# Design review: an antibody Fv against ribosomal protein bL12

The target is the bacterial large ribosomal subunit protein bL12.

Target sequence (residues cited without a prefix): MSNEQTPVEVPDRFKALVDSIEKLSVLDLAELVKVLEAKFGVSAAAPVAMAAPAAGVVSAGDVVEEKSSFNVELAEAGPNKIAVIKAVREVTGKGLKDAKDLVDSAPKVLKEGATKQEAEEMKKKLEEAGAKVNLK

Starting Fv (heavy chain H:, light chain L:, each numbered sequentially): VH: EVQLVQSGAEVKKPGASVKVSCKASGYSLTFAFIHWVRQAPGQGLEWIGYINLFLGQTTYRRKFQGRVTMTADTSTSTVYMELSSLRSEDTAVYYCARDELGGSPGTLAYWGQGTLVTVSS VL: DVQVTQSPSSLSASVGDRVTITCRSSQSIDRDLSGLLLSWYLHKPGKAPQLLIYEASNRASGVPDRFSGSGSGTDFTLTISSLQPEDFATYYCQQEDDNISTFGQGTKVEIK

Predicted structure:
Amino acid sequence: MSNEQTPVEVPDRFKALVDSIEKLSVLDLAELVKVLEAKFGVSAAAPVAMAAPAAGVVSAGDVVEEKSSFNVELAEAGPNKIAVIKAVREVTGKGLKDAKDLVDSAPKVLKEGATKQEAEEMKKKLEEAGAKVNLK
Amino acid sequence: EVQLVQSGAEVKKPGASVKVSCKASGYSLTFAFIHWVRQAPGQGLEWIGYINLFLGQTTYRRKFQGRVTMTADTSTSTVYMELSSLRSEDTAVYYCARDELGGSPGTLAYWGQGTLVTVSS
Amino acid sequence: DVQVTQSPSSLSASVGDRVTITCRSSQSIDRDLSGLLLSWYLHKPGKAPQLLIYEASNRASGVPDRFSGSGSGTDFTLTISSLQPEDFATYYCQQEDDNISTFGQGTKVEIK
Repeated sequence: MSNEQTPVEVPDRFKALVDSIEKLSVLDLAELVKVLEAKFGVSAAAPVAMAAPAAGVVSAGDVVEEKSSFNVELAEAGPNKIAVIKAVREVTGKGLKDAKDLVDSAPKVLKEGATKQEAEEMKKKLEEAGAKVNLK
Repeated sequence: EVQLVQSGAEVKKPGASVKVSCKASGYSLTFAFIHWVRQAPGQGLEWIGYINLFLGQTTYRRKFQGRVTMTADTSTSTVYMELSSLRSEDTAVYYCARDELGGSPGTLAYWGQGTLVTVSS
Repeated sequence: DVQVTQSPSSLSASVGDRVTITCRSSQSIDRDLSGLLLSWYLHKPGKAPQLLIYEASNRASGVPDRFSGSGSGTDFTLTISSLQPEDFATYYCQQEDDNISTFGQGTKVEIK
């Protein structure tokens, strides 16, 4: 007998989801957490990451400042414009001409509402090409 | 090392569908474009389309639009190409290929071994 | 869709010969972007194609320096400076335009 039942409120809109999650093995659940962390751009910084979904989290009070959505801005193309154009094309899916126009228009927001993981991967890719990138 | 391993040969009747798989190993698919290219007997290479795994975007050559569907299962690192309403002229070796890391579409550095699809009655 | 035409469709040559294959696309691109979407491949029966040249002029990893690519706009050239026995194959150029990729019809290089 445990206290988990007492504090648990499962809204009707989530009941099917929670039921499905409860049927997962511990291994499958761990994999799901990793997928969700990747998809939403968050990380489990501690063994209790599920209980503390944001850094500074419980101890900083109930207001979490960790962003879950980012705008990826190309701030500067740097010295290797062609390499950045190719990287912009990879992360936006645009044609080469459109990617050049975006790079020529820097500073320019390339994607709005990216998850943290998406934004960091895009930033890394663009910075490897020599660009300066802001996550806003 | 990047490897693309495709499913085995298929024999199909006209009007059927075929789904060819392409499993990537030894490398992340985050920004990969996976292309499909075929070669019919006595013919040159023919590009079919690609799937952009970062965006989930597909692009198909117009001749295949409406008959081809490309999908991915990122949990198994596998990409699929399904071609429907098969005809005898769809008999070909089908290749999956991916761009160079950090690559442009159309720079197909890594190729699967090919899958023979034979369409006959 | 862009059309891509190779010339010649076939040729016969001897070991040591210099071979030139041309690729012409039906659509020119921005001069700043010229050639970035043009690649060359080698293909032998029973094997997967092999990338030789990307972005018009860059050799892929492991490709011997007897292979070179050049050109801009709509006209591109693959040159093999001194043919070797393993170079008898069919060669394809590939051009992308508006996210659609097109292979040329191929150039078969045969031993004379």

Every structure and every effect on binding described here is a computational prediction, not a measurement.

## H:P105K + L:E96T

Both substituted residues face target R89: H:P105 in CDR-H3 rests against it, and L:E96 in CDR-L3 forms a salt bridge with it. Within the binder, the pair sharply decreases predicted affinity, and the starting design stays.

The candidate cannot be placed reliably on the target, so its contacts are unknown. Removing the arginine's acidic partner while adding a positive charge nearby is a plausible cause, though the two effects cannot be separated.

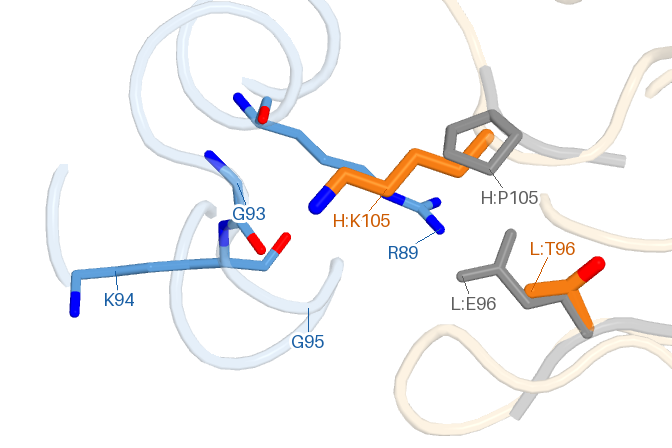
H:P105K + L:E96T laid onto the earlier pose, with old side chains gray, new ones orange, and target R89, G93, K94 and G95 blue. These views use one predicted model apiece and draw its polar contacts as dashes; the discussion ignores those that don't recur across predictions.

## H:L101P + L:D97E

H:L101 in CDR-H3 only grazes target K125, and L:D97 in CDR-L3 makes no lasting contact. Swapped into the starting design, these substitutions boost predicted binding, and both are carried forward.

Neither new residue settles against the target, but in CDR-H1, H:F31 gains contact with E90, and H:F33 with R89 and G93. Proline may restrict CDR-H3 in a way that helps the neighboring loop seat, although the light-chain substitution could also contribute.

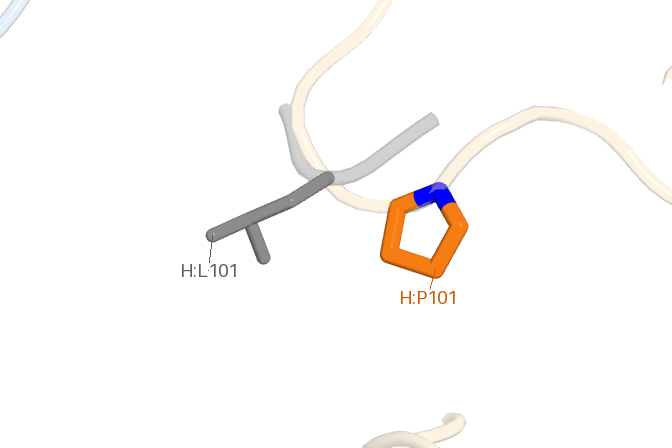
H:L101P, with no target residue close enough to be drawn.

## H:F31H

H:F31 lies against target E90, V91, E121 and K125. With histidine in its place, the binder's modelled grip stays about as it was, and the phenylalanine is retained.

The histidine finds no steady partner, H:F33 leaves R89 and G93, and H:Y50 loses its hydrogen bond to the G93 backbone. Meanwhile H:N52 bonds to the E90 backbone, H:F54 reaches E121 and H:L55 reaches V91. These gains in CDR-H2 probably offset the losses.

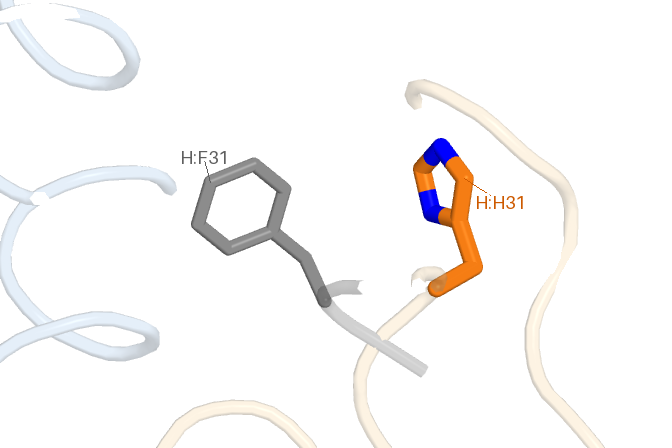
H:F31H, with the old binder laid onto the new pose and no target residue near enough to show.

## H:P105L + L:L33G

H:P105 now touches both R89 and E90, while L:L33 in CDR-L1 nestles against target L96, K97 and K100. Together the substitutions decrease the binder's computed affinity, and neither is kept.

Leucine at H:105 preserves the proline's contacts, but glycine at L:33 holds nothing. L:D30 stops resting against K100, and H:Y50 and H:N52 lose G93. Stripping a hydrophobic side chain from the patch around target L96 is the likelier cause, though it is not tested alone.

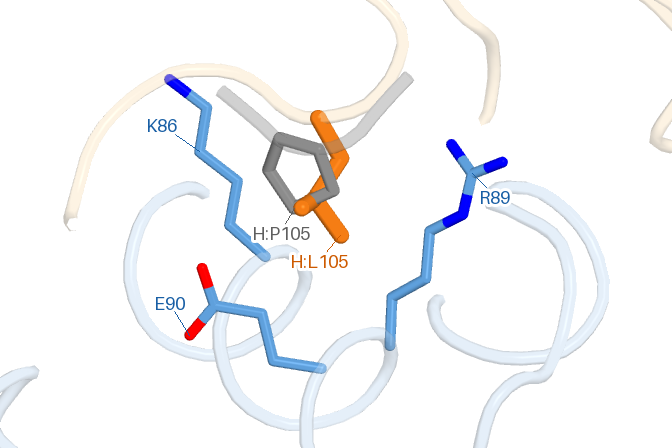
H:P105L beside target K86, R89 and E90.

## H:P105Q

This candidate replaces the same proline, next to R89 and E90, with glutamine. Introduced into the best design so far, the substitution does not appreciably alter predicted binding and is not adopted.

Glutamine keeps both contacts and adds hydrogen bonds to E90 and the K86 backbone. However, H:F33 loses R89 and G93, and H:Y50 loses its bond to G93. Those losses, along with the cost of pulling polar groups out of water, may cancel the gain.

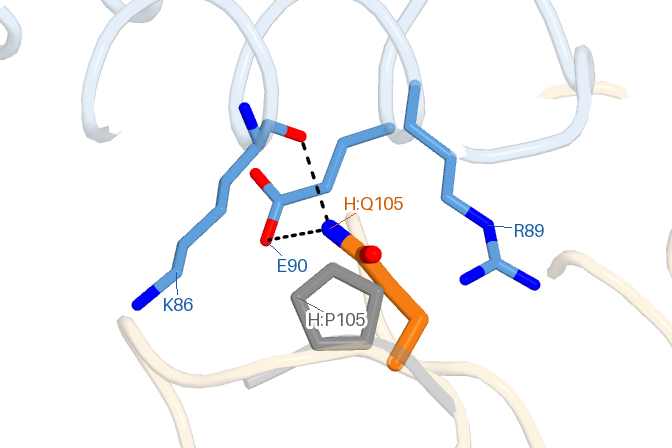
H:P105Q with target K86, R89 and E90.

## H:P105D + L:L33Y

Aspartate replaces the proline beside R89 and E90, and tyrosine replaces the leucine against target L96, K97 and K100. The binder's predicted grip is thereby loosened, and the pair is set aside.

The aspartate touches E90, bringing like charges together. The tyrosine keeps K100 but trades L96 and K97 for I82 and I85, while H:F33 and H:Y50 again lose their hold around G93. Either charge repulsion or a poor fit of the larger ring could be responsible.

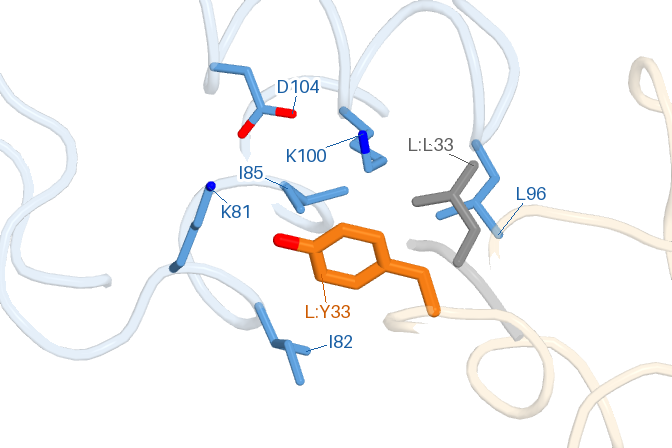
L:L33Y, with the old binder laid onto the new pose, among target K81, I82, I85, L96, K100 and D104.

## H:P105D

Here the proline against R89 and E90 becomes aspartate while L:L33 stays. On its own, this substitution leaves computed affinity essentially unchanged, so the proline remains.

The aspartate now forms a salt bridge with R89, and L:N99 bonds to the G93 backbone, perhaps compensating for the same H:F33 and H:Y50 losses. This points to L:L33Y, alone or in combination with the aspartate, as the liability in the previous candidate.

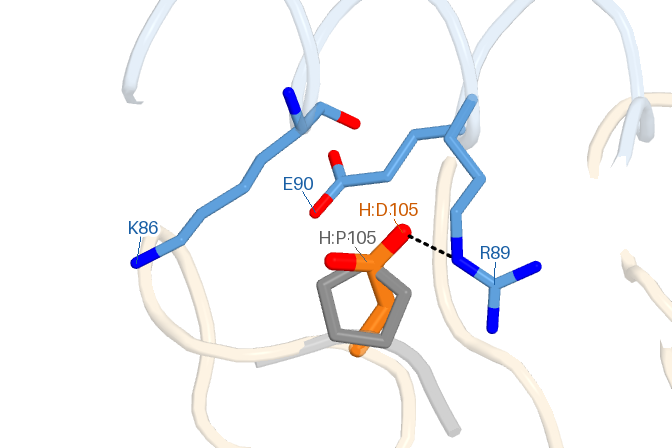
H:P105D next to target K86, R89 and E90.

## L:D30S

L:D30 in CDR-L1 lies against target K100 and forms a salt bridge with it. Placed in the best design so far, serine makes no clear difference to predicted binding and is not carried forward.

The serine only brushes K100, and the bond from H:Y50 to G93 disappears. The salt bridge seems to contribute little, as is common when water can solvate both charges.

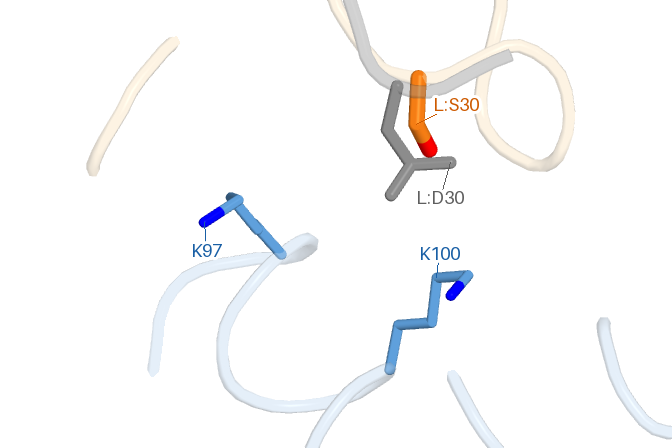
L:D30S near target K97 and K100.

## H:S28T

H:S28 in CDR-H1 has no persistent contact with the target. Changing it to threonine keeps the expected grip much as it was, and serine stays.

Threonine is equally unengaged, and H:N52 loses its contact with G93. An extra methyl group here probably has nothing to bury itself against.

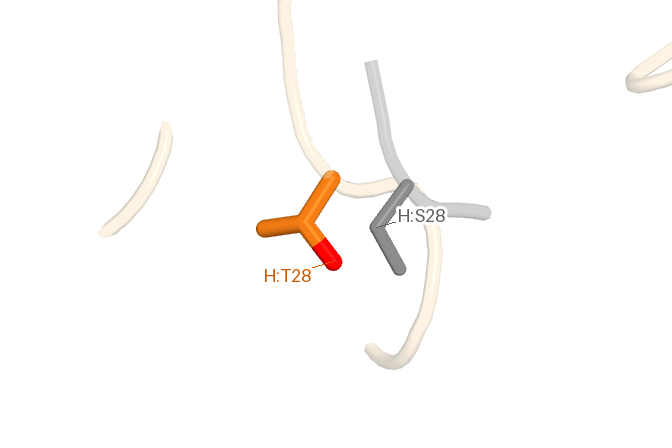
H:S28T, with no target residue within drawing range.

## H:Y50L + H:F54Q

In CDR-H2, H:Y50 bonds to the G93 backbone, and H:F54 sits against V91, E118 and M122. Replacing both aromatics does not noticeably alter the binder's predicted affinity, and neither substitution is kept.

The leucine makes no stable contact, and the glutamine only skims E118 and E121. H:P105 moves from E90 to K86, L:N99 bonds to R89 instead of the G95 backbone, H:N52 leaves G93, and L:D98 nears the like-charged target D98. These contacts do not readily explain why the loss of both rings is tolerated.

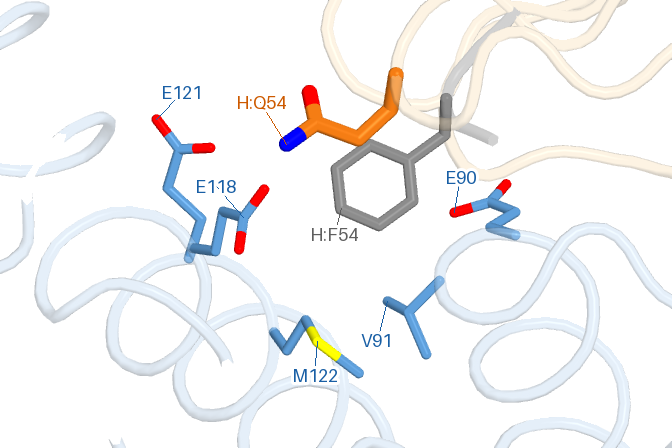
H:F54Q with target E90, V91, E118, E121 and M122.

## H:N52K

H:N52 in CDR-H2 rests against target G93. Swapped into the best design so far, lysine leaves modelled binding about level, so asparagine is retained.

The lysine keeps G93, extends to E90 and bonds to its backbone. In exchange, H:F33 and H:Y50 lose G93, and H:L55 loses T92. The longer side chain appears to redistribute contacts without a net benefit.

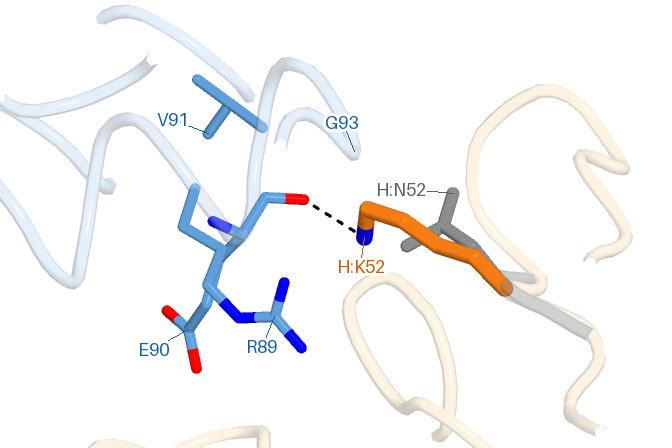
H:N52K, with the old binder laid onto the new pose, beside target R89, E90, V91 and G93.

## H:G103I

H:G103 in CDR-H3 makes only glancing contact with E90. When it becomes isoleucine, the binder's predicted grip tightens, and this candidate becomes the best design so far.

The isoleucine itself has no steady target partner. H:P105 comes away from E90, and H:D99 no longer sits close to that like-charged residue. Replacing flexible glycine with a branched residue may reshape the loop and ease the repulsion.

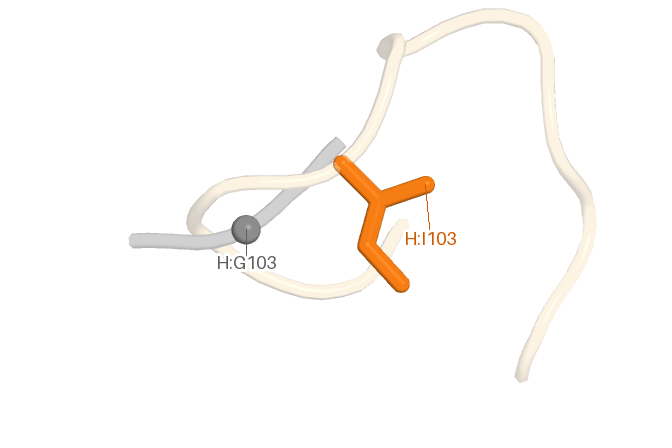
H:G103I, with no target residue close enough to appear.

## H:E100R + L:I29L

Neither H:E100 in CDR-H3 nor L:I29 in CDR-L1 consistently touches the target. Within the binder, the two substitutions increase predicted affinity, and both are carried forward.

The arginine makes no lasting contact, and the leucine just reaches target L96. Elsewhere, the H:G102 backbone bonds to E90, L:N99 bonds to R89 and H:F31 gains M122, while H:F33 loses R89 and both H:Y50 and H:N52 lose G93. The charge reversal may help CDR-H3 approach E90, but neither substitution can be credited alone.

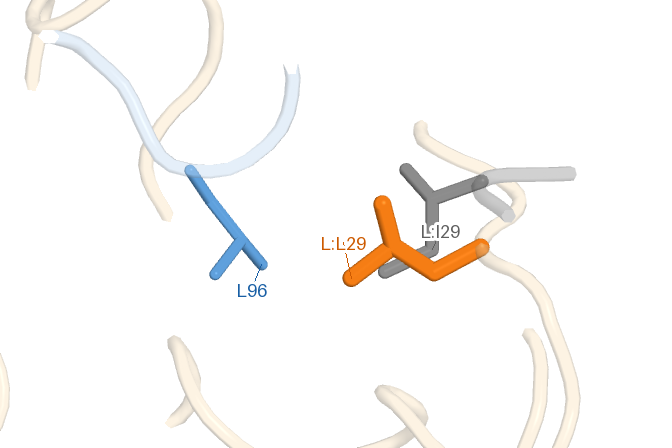
L:I29L beside target L96.

## H:T107A

H:T107 lies late in CDR-H3, without a regular target contact. Put into the best design so far, alanine impairs computed binding, so threonine stays.

Alanine does not engage the target either, but the binder's pose shifts. H:F33 regains R89, H:Y50 and H:N52 bond to the backbones of G93 and E90 respectively, and H:F31 loses M122. The contacts alone do not explain the decline; threonine may support the loop shape that sets the pose.

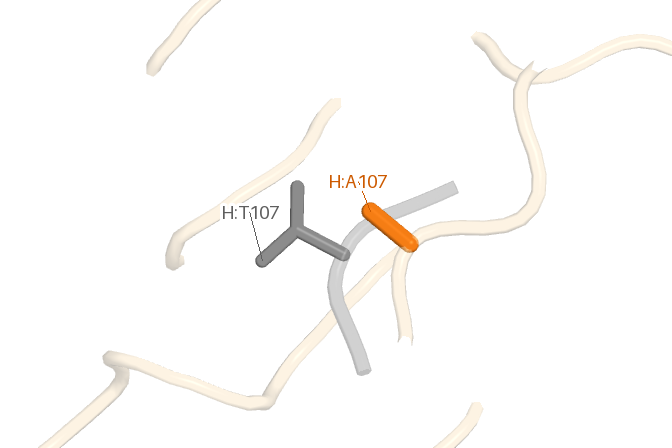
H:T107A, with no target residue near enough to draw.

## H:D99N

H:D99 in CDR-H3, once close to E90, has no steady target contact at this stage. The binder is altered to carry asparagine there, which tightens its predicted grip, and the substitution is kept.

The asparagine also stays clear of the target, while H:T30 gains contact with E121. Removing a negative charge with little change in size may suit the acidic surface around E90 and E121, or may alter how the loop is held internally.

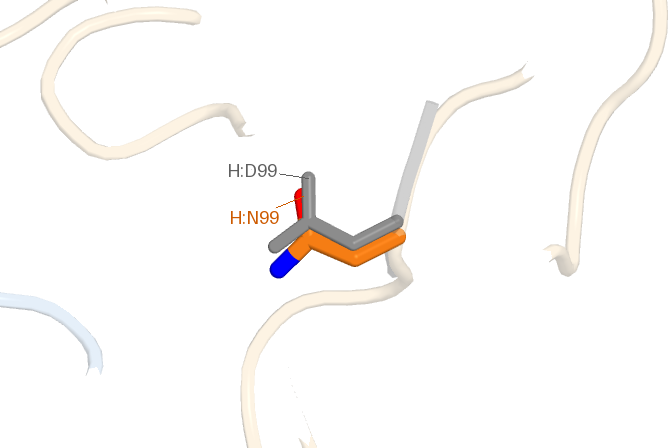
H:D99N, with no target residue close enough to show.

## The final design and what the predictions favor

The best design overall carries H:D99N + H:E100R + H:L101P + H:G103I + L:I29L + L:D97E. It is predicted to bind far better than the start, and its interface is modelled with confidence.

Final sequence: VH: EVQLVQSGAEVKKPGASVKVSCKASGYSLTFAFIHWVRQAPGQGLEWIGYINLFLGQTTYRRKFQGRVTMTADTSTSTVYMELSSLRSEDTAVYYCARNRPGISPGTLAYWGQGTLVTVSS VL: DVQVTQSPSSLSASVGDRVTITCRSSQSLDRDLSGLLLSWYLHKPGKAPQLLIYEASNRASGVPDRFSGSGSGTDFTLTISSLQPEDFATYYCQQEEDNISTFGQGTKVEIK

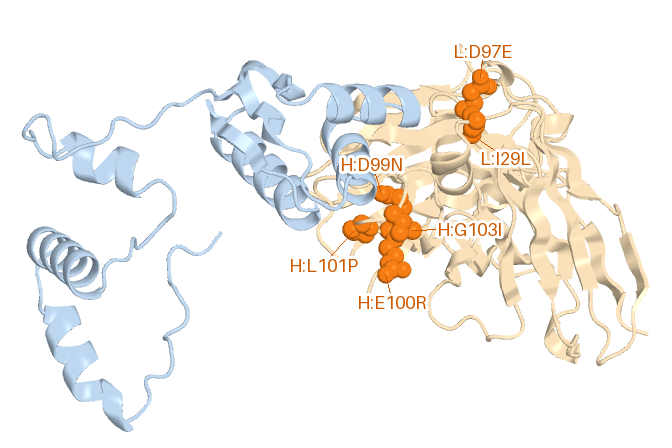
The whole final complex, with the target pale blue, the binder pale orange and the side chains that differ from the start as orange spheres.

On the light chain, the predictions favor aliphatic side chains over the hydrophobic patch and acids opposite K86 and R89. L:L33, L:L36 and L:L37 cover target L96, with L:L36 also reaching I82. L:E55 pairs with K86 and L:E96 with R89, while L:N99 bonds to R89 and the G93 backbone.

On the heavy chain, H:F31 and H:F54 together cover V91, E118, E121, M122 and K125. H:F33 meets E90 and G93, H:L55 meets T92, and H:T30 bonds to E121. There is some latitude here, since candidates with polar residues at H:31 or H:54 hold level.

In CDR-H3, the H:G102 backbone bonds to K86 and E90, and H:P105 rests on R89, where glutamine or aspartate is tolerated without benefit. Every improved candidate includes a substitution in this loop whose new side chain has no steady target contact. The predictions thus seem to favor less negative charge at H:99 and H:100 and less flexible residues at H:101 and H:103.

They disfavor alanine at H:107, the candidates with glycine or tyrosine at L:33, and above all lysine at H:105 combined with loss of the L:E96 salt bridge.